The target is a bacterial protein containing a carrier domain. Its site is mostly helical and mixes nonpolar residues (Phe38, Leu40, Val41, Val60) with acidic ones (Asp36, Asp42, Glu48, Asp57) and the small, polar Ser37.

Target sequence: MVLPQGVTDYLNENAQNNGVEQPKPGDDLFKSGVLDSFALVDFIGVLETETGIKVPDSDVKAANFQTLEAVERYVESRKG

Starting binder, an 89-residue minibinder: KKKKKKRRRRRKKFGKSIKKRFIRIIRRKIEELAKADLIDDEEYKFYKSILESAEKSGNDEAMFELFDPLLELTIELDRKLEEKKKKKQ

A model of the two together, with the target as the first chain:
């Protein structure tokens, strides 16, 4: 499954604003500096808007959002 | 134009809604740890006071000072919940 362009655009713009490289699918989004704690929640809002899924608060954890690959797997699981 | 260019730098404006969600998520995690006896009363009160300060202040500086500890807290909470599950089994 491929994430909507709006999702990847957000991450790429955030990486640019933070002065870091655009993330590859396996890159740790937090250690790389693409996301921080505040941007994570903003990113989840973008994700919900672009994919149509709803992310319950209990699902906001590192395992689901640490990499692009994890995000893709999570979104797929929510669409079912 | 200037406002559009600064929309990413103005995360704090979108941050009211985002801040509330972030705090709600952390509060949920703290309650889960308390229910699992993974934190004691002193830790519980401490974490709750940090969340209340973040909600009350509206001060961007105080908000940013709490973000990194709160993120670490959520990661730590998730690991502690996982450990408790293994020990109890």

All structures and binding outcomes here come from computation, not measurement. Swapped residues are always the binder's, and the residues they touch are the target's. The starting design, which meets the target mainly through helix 2, is the current lead at the outset.

## Variant 1

What do I18V, R24Y and I25Y do to helix 2, where Ile18 rests on target Val41, Arg24 forms a salt bridge with Asp57, and Ile25 lies against Asp57 and Val60?

Prediction: A large loss, with no reliable binding pose. Tyrosine cannot replace arginine's charge and may be too bulky at 25, though no swap can be singled out.

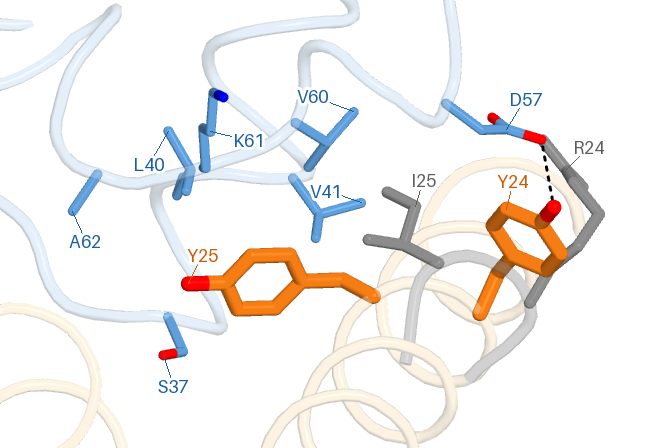
I25Y and R24Y near target Val41, Asp57 and Val60, with old side chains gray, new ones orange and target residues blue. Dashes in these pictures mark polar contacts in a single prediction; only those that persist from model to model count as bonds in the text.

## Variant 2

Arg28 in helix 2 contacts target Asp57 and Ser58, Glu55 in helix 3 has no steady partner, and Leu71 in helix 4 grazes Phe30. How do R28L, E55A and L71Q fare?

Prediction: They are predicted to be beneficial, and this becomes the current lead. In a shifted pose, Leu28 keeps Asp57, Gln71 meets Asp36 and Ser37, and binder Thr74 reaches Ser37. Glutamine plausibly suits this polar patch better than leucine.

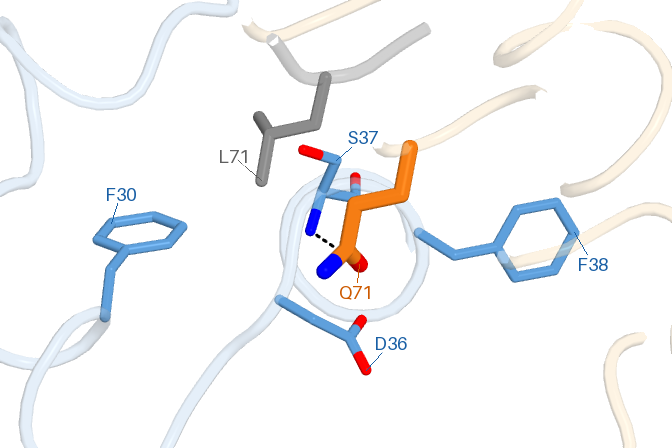
L71Q beside target Phe30, Asp36, Ser37 and Phe38.

## Variant 3

What follows from F22Y, D78Q and E82Q? Phe22 in helix 2 covers target Ser37, Phe38 and Val41, while in helix 4 Asp78 brushes Lys61 and Ala62, and Glu82 brushes Lys61 and Ala63.

Prediction: The variant is predicted to weaken binding. Tyr22 hydrogen-bonds to the Phe38 backbone, but the pose moves, binder Ile18 and Lys29 lose their contacts, and neither glutamine holds the target. The added hydroxyl may displace helix 2, and removing acids near Lys61 may also cost something.

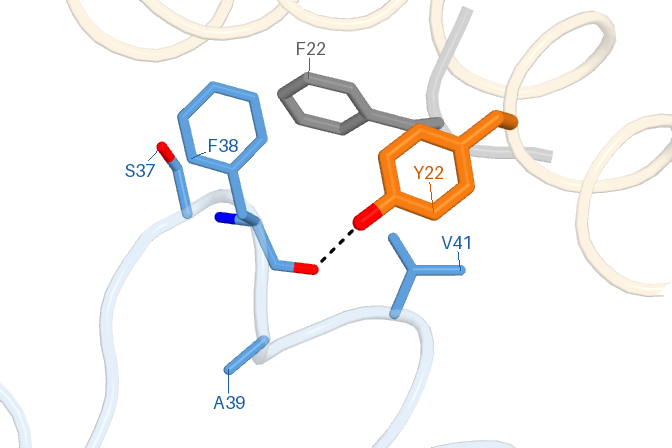
F22Y with target Ser37, Phe38 and Val41.

## Variant 4

Loop residue Lys12 skims target Tyr10, Asn14 and Asp42, Ile18 sits on Val41 and Asp42, and Thr74 in helix 4 touches Ser37. What comes of K12R, I18T and T74F?

Prediction: A gain, and all three swaps enter the current lead. Thr18 keeps its packing and adds a hydrogen bond to Asp42, Phe74 extends to Val60, and Arg12 has no steady contact. Threonine probably fits because it offers both a methyl and a hydroxyl where nonpolar and acidic surfaces meet.

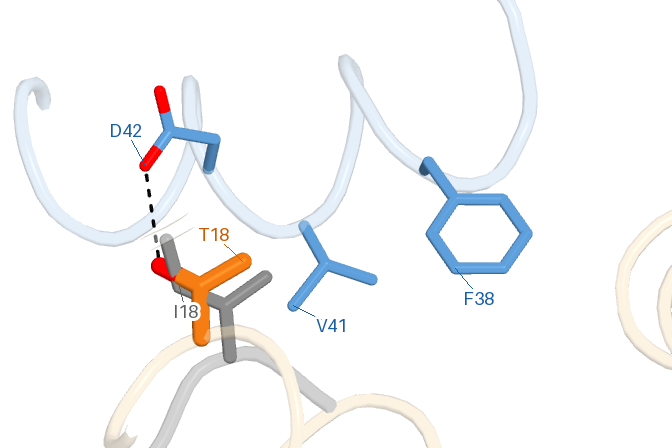
I18T beside target Phe38, Val41 and Asp42.

## Variant 5

What about R21L, F22L, M63Y and F67Y? Arg21 in helix 2 lies on target Val41, pairs with Glu48 and Asp57, and hydrogen-bonds to the Val55 backbone. Phe22 covers Ser37, Phe38 and Val41, and Met63 and Phe67 in helix 4 touch Phe38.

Prediction: The set is predicted to be highly damaging. Leu21 retains only Val41, Tyr63 leaves the target, and binder Thr18 loses Asp42. Leu22 keeps its partners and Tyr67 gains a hydrogen bond to Asp36, so the loss of arginine's polar network is the likeliest cause.

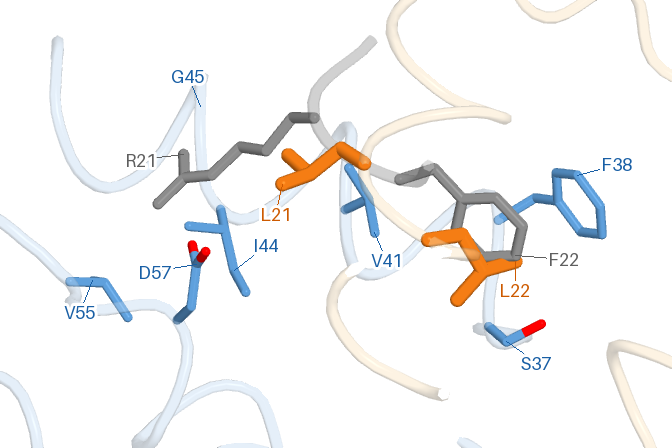
R21L and F22L near target Phe38, Val41, Val55 and Asp57.

## Variant 6

Phe22 covers target Ser37, Phe38 and Val41, Gln71 meets Asp36, Ser37 and Phe38, and Phe74 spans Ser37 and Val60. What is the effect of F22S, Q71W and F74N?

Prediction: They are predicted to be deleterious. The binder repositions, with Trp71 against Phe30, Leu40, Val60, Lys61 and Ala62, while Ser22 and Asn74 hardly reach the target. The tryptophan apparently cannot make up for the lost phenyl rings.

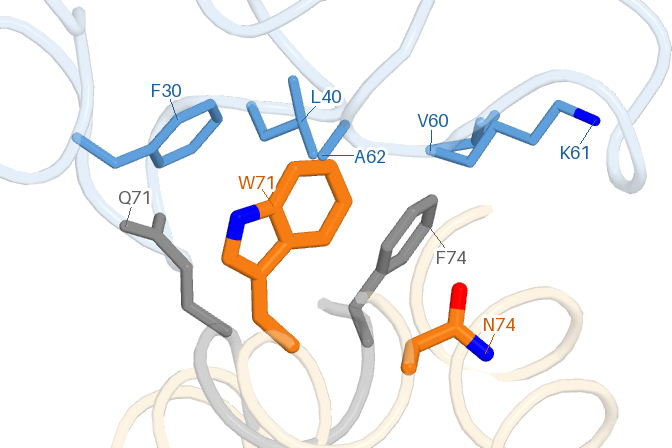
Q71W and F74N near target Phe30, Leu40, Val60 and Lys61, with the old binder laid onto the new pose.

## Variant 7

How does the binder respond to F14M, I25N and D78I? Loop residue Phe14 contacts target Phe38, Ala39 and Asp42, Ile25 sits on Val41, Asp57 and Val60, and Asp78 grazes Lys61 and Ala62.

Prediction: A large loss, leaving no trustworthy pose. Placing polar asparagine against the valines is a plausible cause, although the other swaps may share the blame.

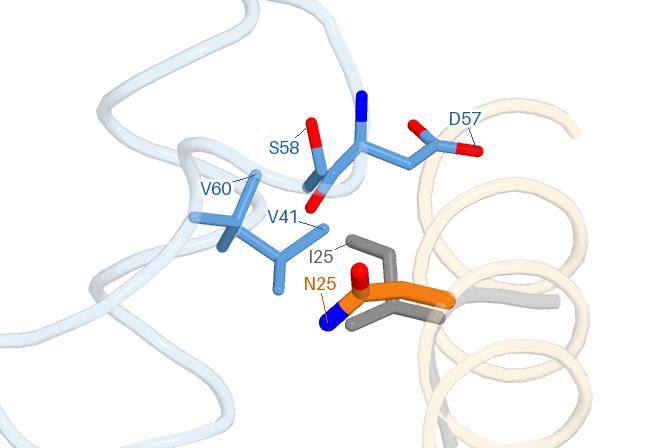
I25N near target Val41, Asp57 and Val60, with the variant laid onto the earlier design's pose.

## Variant 8

Phe14, Ile25 and Asp78 have those same partners, and Leu28 touches target Asp57. What happens with F14L, I25V, L28M and D78P?

Prediction: These swaps are predicted to weaken binding. As the pose shifts, Leu14 keeps only Phe38, Val25 loses Val41, Met28 adds Ser58, and Pro78 makes no steady contact. Valine may be too short here, and proline probably disturbs helix 4.

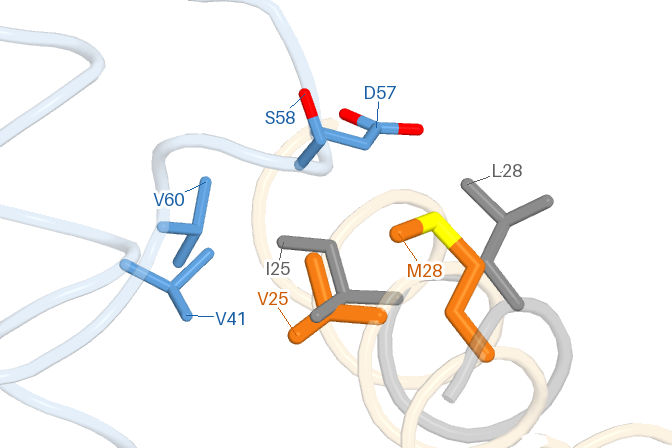
I25V and L28M beside target Val41, Asp57, Ser58 and Val60.

## Variant 9

Arg11, Ile23 and Ile50, in helices 1, 2 and 3, have no steady target contact. What do R11K, I23L and I50L do?

Prediction: They are predicted to be advantageous and join the current lead. The new residues also stay off the target, but binder Gln71 gains a hydrogen bond to the Phe38 backbone, while Phe14 loses Ala39 and Asp42. The contacts do not clearly explain the result.

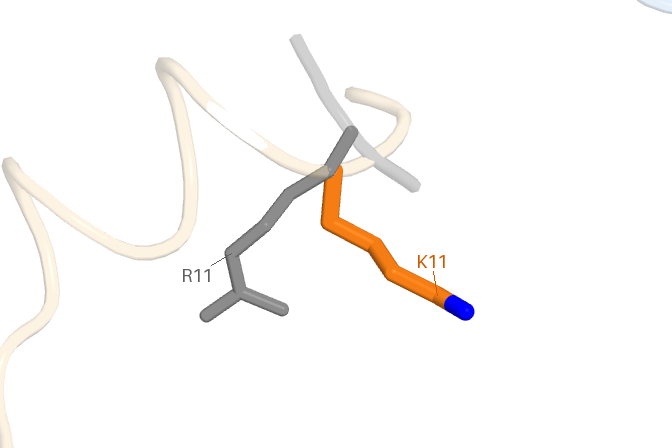
R11K, with no target residue close enough to draw.

## Variant 10

What results from R12L, K13L, T18M and L28Y? Arg12 now forms a salt bridge with target Asp36, neighboring Lys13 brushes Phe38, Thr18 lies on Phe38 and Val41 and hydrogen-bonds to Asp42, and Leu28 touches Asp57.

Prediction: A loss. Neither leucine engages the target, Met18 gives up Asp42, and Tyr28 moves to Ser58. Binder Arg21 also loses its bridge to Asp57, and Gln71 its bond to Asp36. Greasy side chains seem poor replacements for polar partners of these acids.

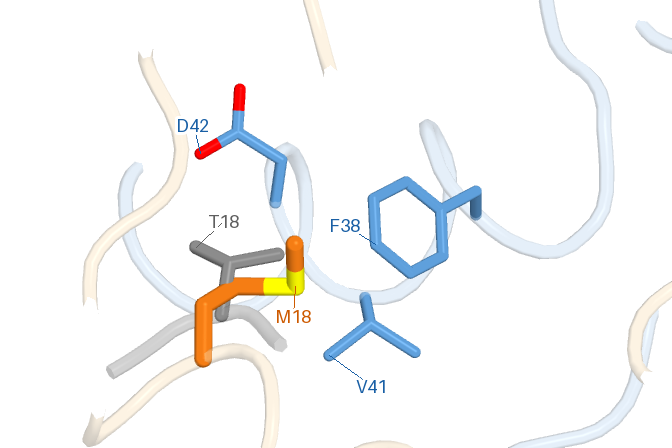
T18M with target Phe38, Val41 and Asp42.

## Variant 11

In helix 4, Phe67 rests on target Phe38, while Phe64 and Ile75 have no steady partner. How do F64L, F67L and I75M perform?

Prediction: The trio is predicted to strengthen binding and is carried forward. Leu67 keeps Phe38, Leu64 stays away, and Met75 reaches Ala62. Binder Asp78 gains a hydrogen bond to the Ala62 backbone as Met63 leaves Phe38, suggesting that helix 4 settles better along the site.

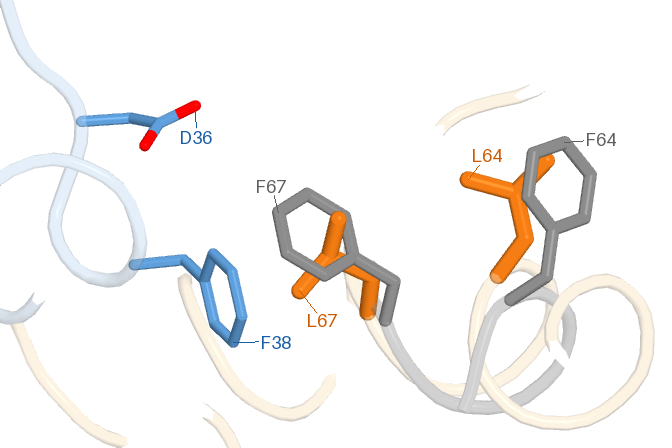
F67L and F64L near target Asp36 and Phe38.

## Variant 12

What of R21A, K29W and D78I? Arg21 engages target Val41, Glu48, Val55 and Asp57, Lys29 in helix 2 hydrogen-bonds to the Val60 backbone, and Asp78 touches Lys61 and bonds to the Ala62 backbone.

Prediction: They are predicted to be severely deleterious, and no dependable pose emerges. Each swap removes a charged, hydrogen-bonding side chain, and their combined loss likely unmoors the binder.

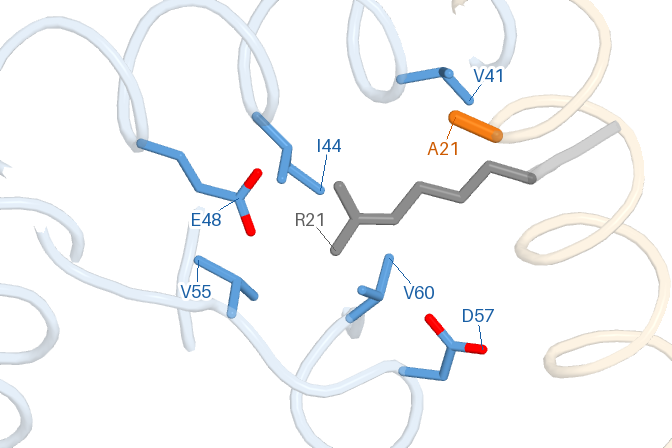
R21A near target Val41, Glu48, Val55 and Asp57.

## Variant 13

Leu33 in helix 2, Phe46 and Glu52 in helix 3, and Arg79 in helix 4 all lack steady target contacts. What follows from L33A, F46R, E52D and R79N?

Prediction: A gain, making this the current lead. None of the new residues holds the target, though binder Met75 picks up Ser37 and Phe74 loses Val60. The benefit is presumably indirect, and the contacts leave it unexplained.

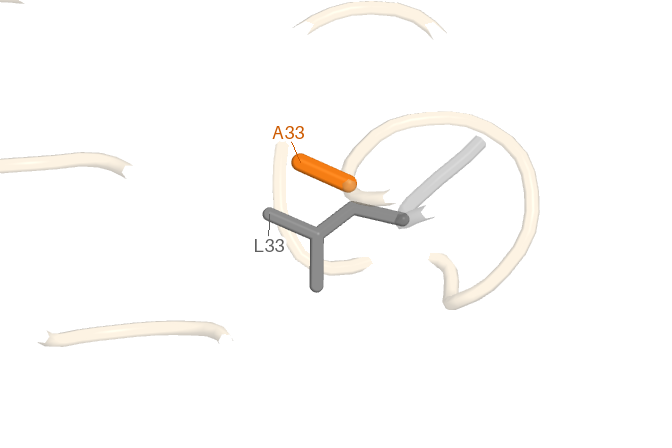
L33A, with no target residue near enough to show.

## Variant 14

How do L67N, D78E and E82R fare, when Leu67 sits on target Phe38, Asp78 engages Lys61 and the Ala62 backbone, and Glu82 skims Lys61 and Ala63?

Prediction: The variant is predicted to weaken binding greatly. Glu78 preserves the backbone bond and Arg82 grazes Ala63, but Asn67 nearly lets go of Phe38. Binder Gln71 loses its backbone bonds to Ser37 and Phe38, and Phe74 loses Leu40. A polar residue at 67 may loosen this stretch, and arginine near Lys61 could add repulsion.

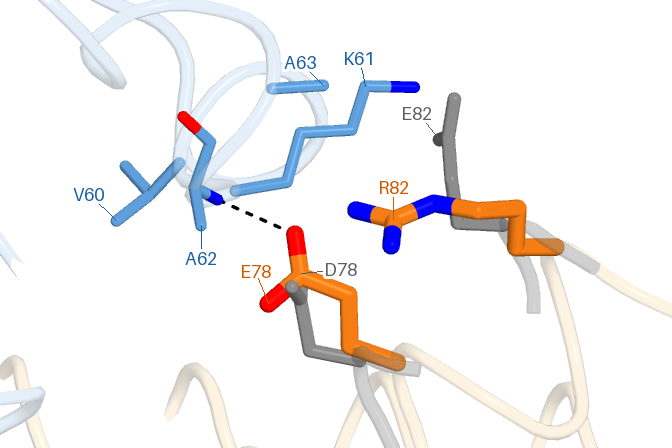
D78E and E82R beside target Lys61, Ala62 and Ala63.

## Variant 15

Phe14 now only brushes target Phe38, and Leu51 in helix 3 has no steady contact. What do F14L and L51V bring?

Prediction: The pair is predicted to be beneficial and enters the current lead. Leu14 settles against Phe38, while Val51 stays off the target. F14L also appears in variant 8, so either its companions there outweigh it or its value depends on the surrounding design.

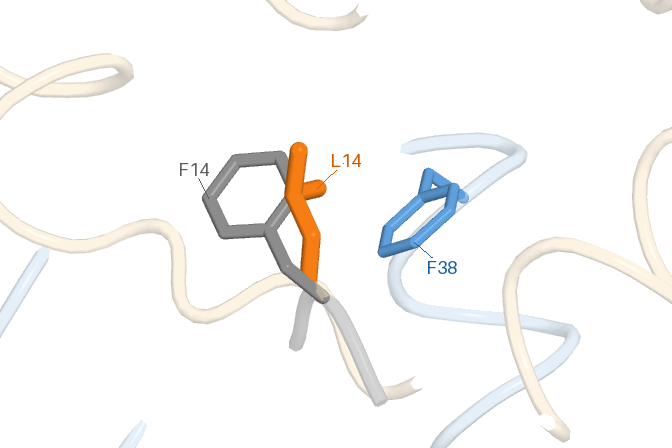
F14L next to target Phe38.

## Variant 16

What happens with F22G and F74Q, given that Phe22 covers target Ser37, Phe38 and Val41, and Phe74 lies on Ser37 and Leu40?

Prediction: A large loss. Gly22 scarcely reaches the target, and Gln74 trades packing for a hydrogen bond to Ser37. The pose shifts, bringing binder Ile26 and Leu70 onto Phe38 but breaking Arg12's bridge to Asp36. As in variant 6, removing both rings probably leaves nonpolar surface poorly covered, and glycine may also destabilize helix 2.

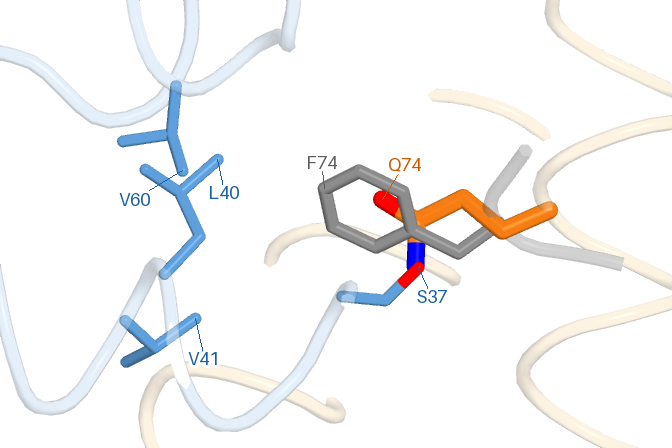
F74Q near target Ser37, Leu40, Val41 and Val60.

## What the target wants

The best design is variant 15, which accumulates the swaps of variants 2, 4, 9, 11, 13 and 15. It has a confidently modelled interface and a large predicted gain over the start.

Final binder: KKKKKKRRRRKRKLGKSTKKRFLRIIRLKIEEAAKADLIDDEEYKRYKSLVDSAAKSGNDEAMLELLDPLQELFMELDNKLEEKKKKKQ

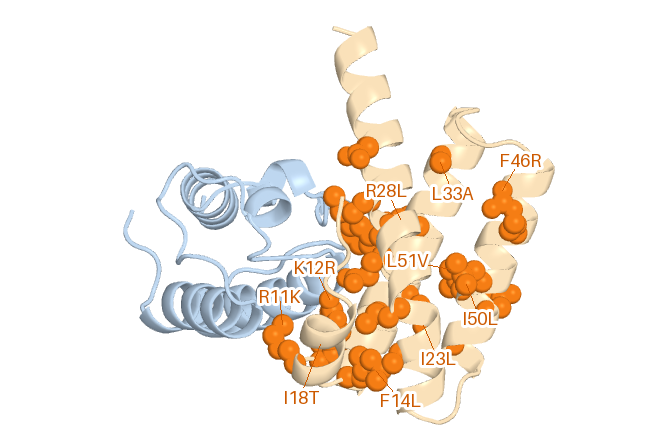
The whole final complex, with the target pale blue, the binder pale orange and side chains that differ from the start as orange spheres.

Every variant combines swaps, so preferences at single positions are inferences. The predictions favor nonpolar cover for the target's Phe38, Leu40, Val41 and Val60: phenylalanine at binder positions 22 and 74, isoleucine at 25, and leucine at 14 and 67. Leu28 and Met75 add packing nearby.

Around this core, they favor matched polar partners. Binder Arg21 bridges target Glu48 and Asp57, Arg24 pairs with Asp57, and Arg12 with Asp36. Thr18 hydrogen-bonds to Asp42, Gln71 bonds along Asp36 to Phe38, and Lys29 and Asp78 hold the backbone at Val60 and Ala62.

The predictions disfavor stripping the charge from binder position 21, replacing Phe22, Ile25 or Asp78 even with close relatives, and putting asparagine or glutamine in place of the nonpolar residues at 67 and 74.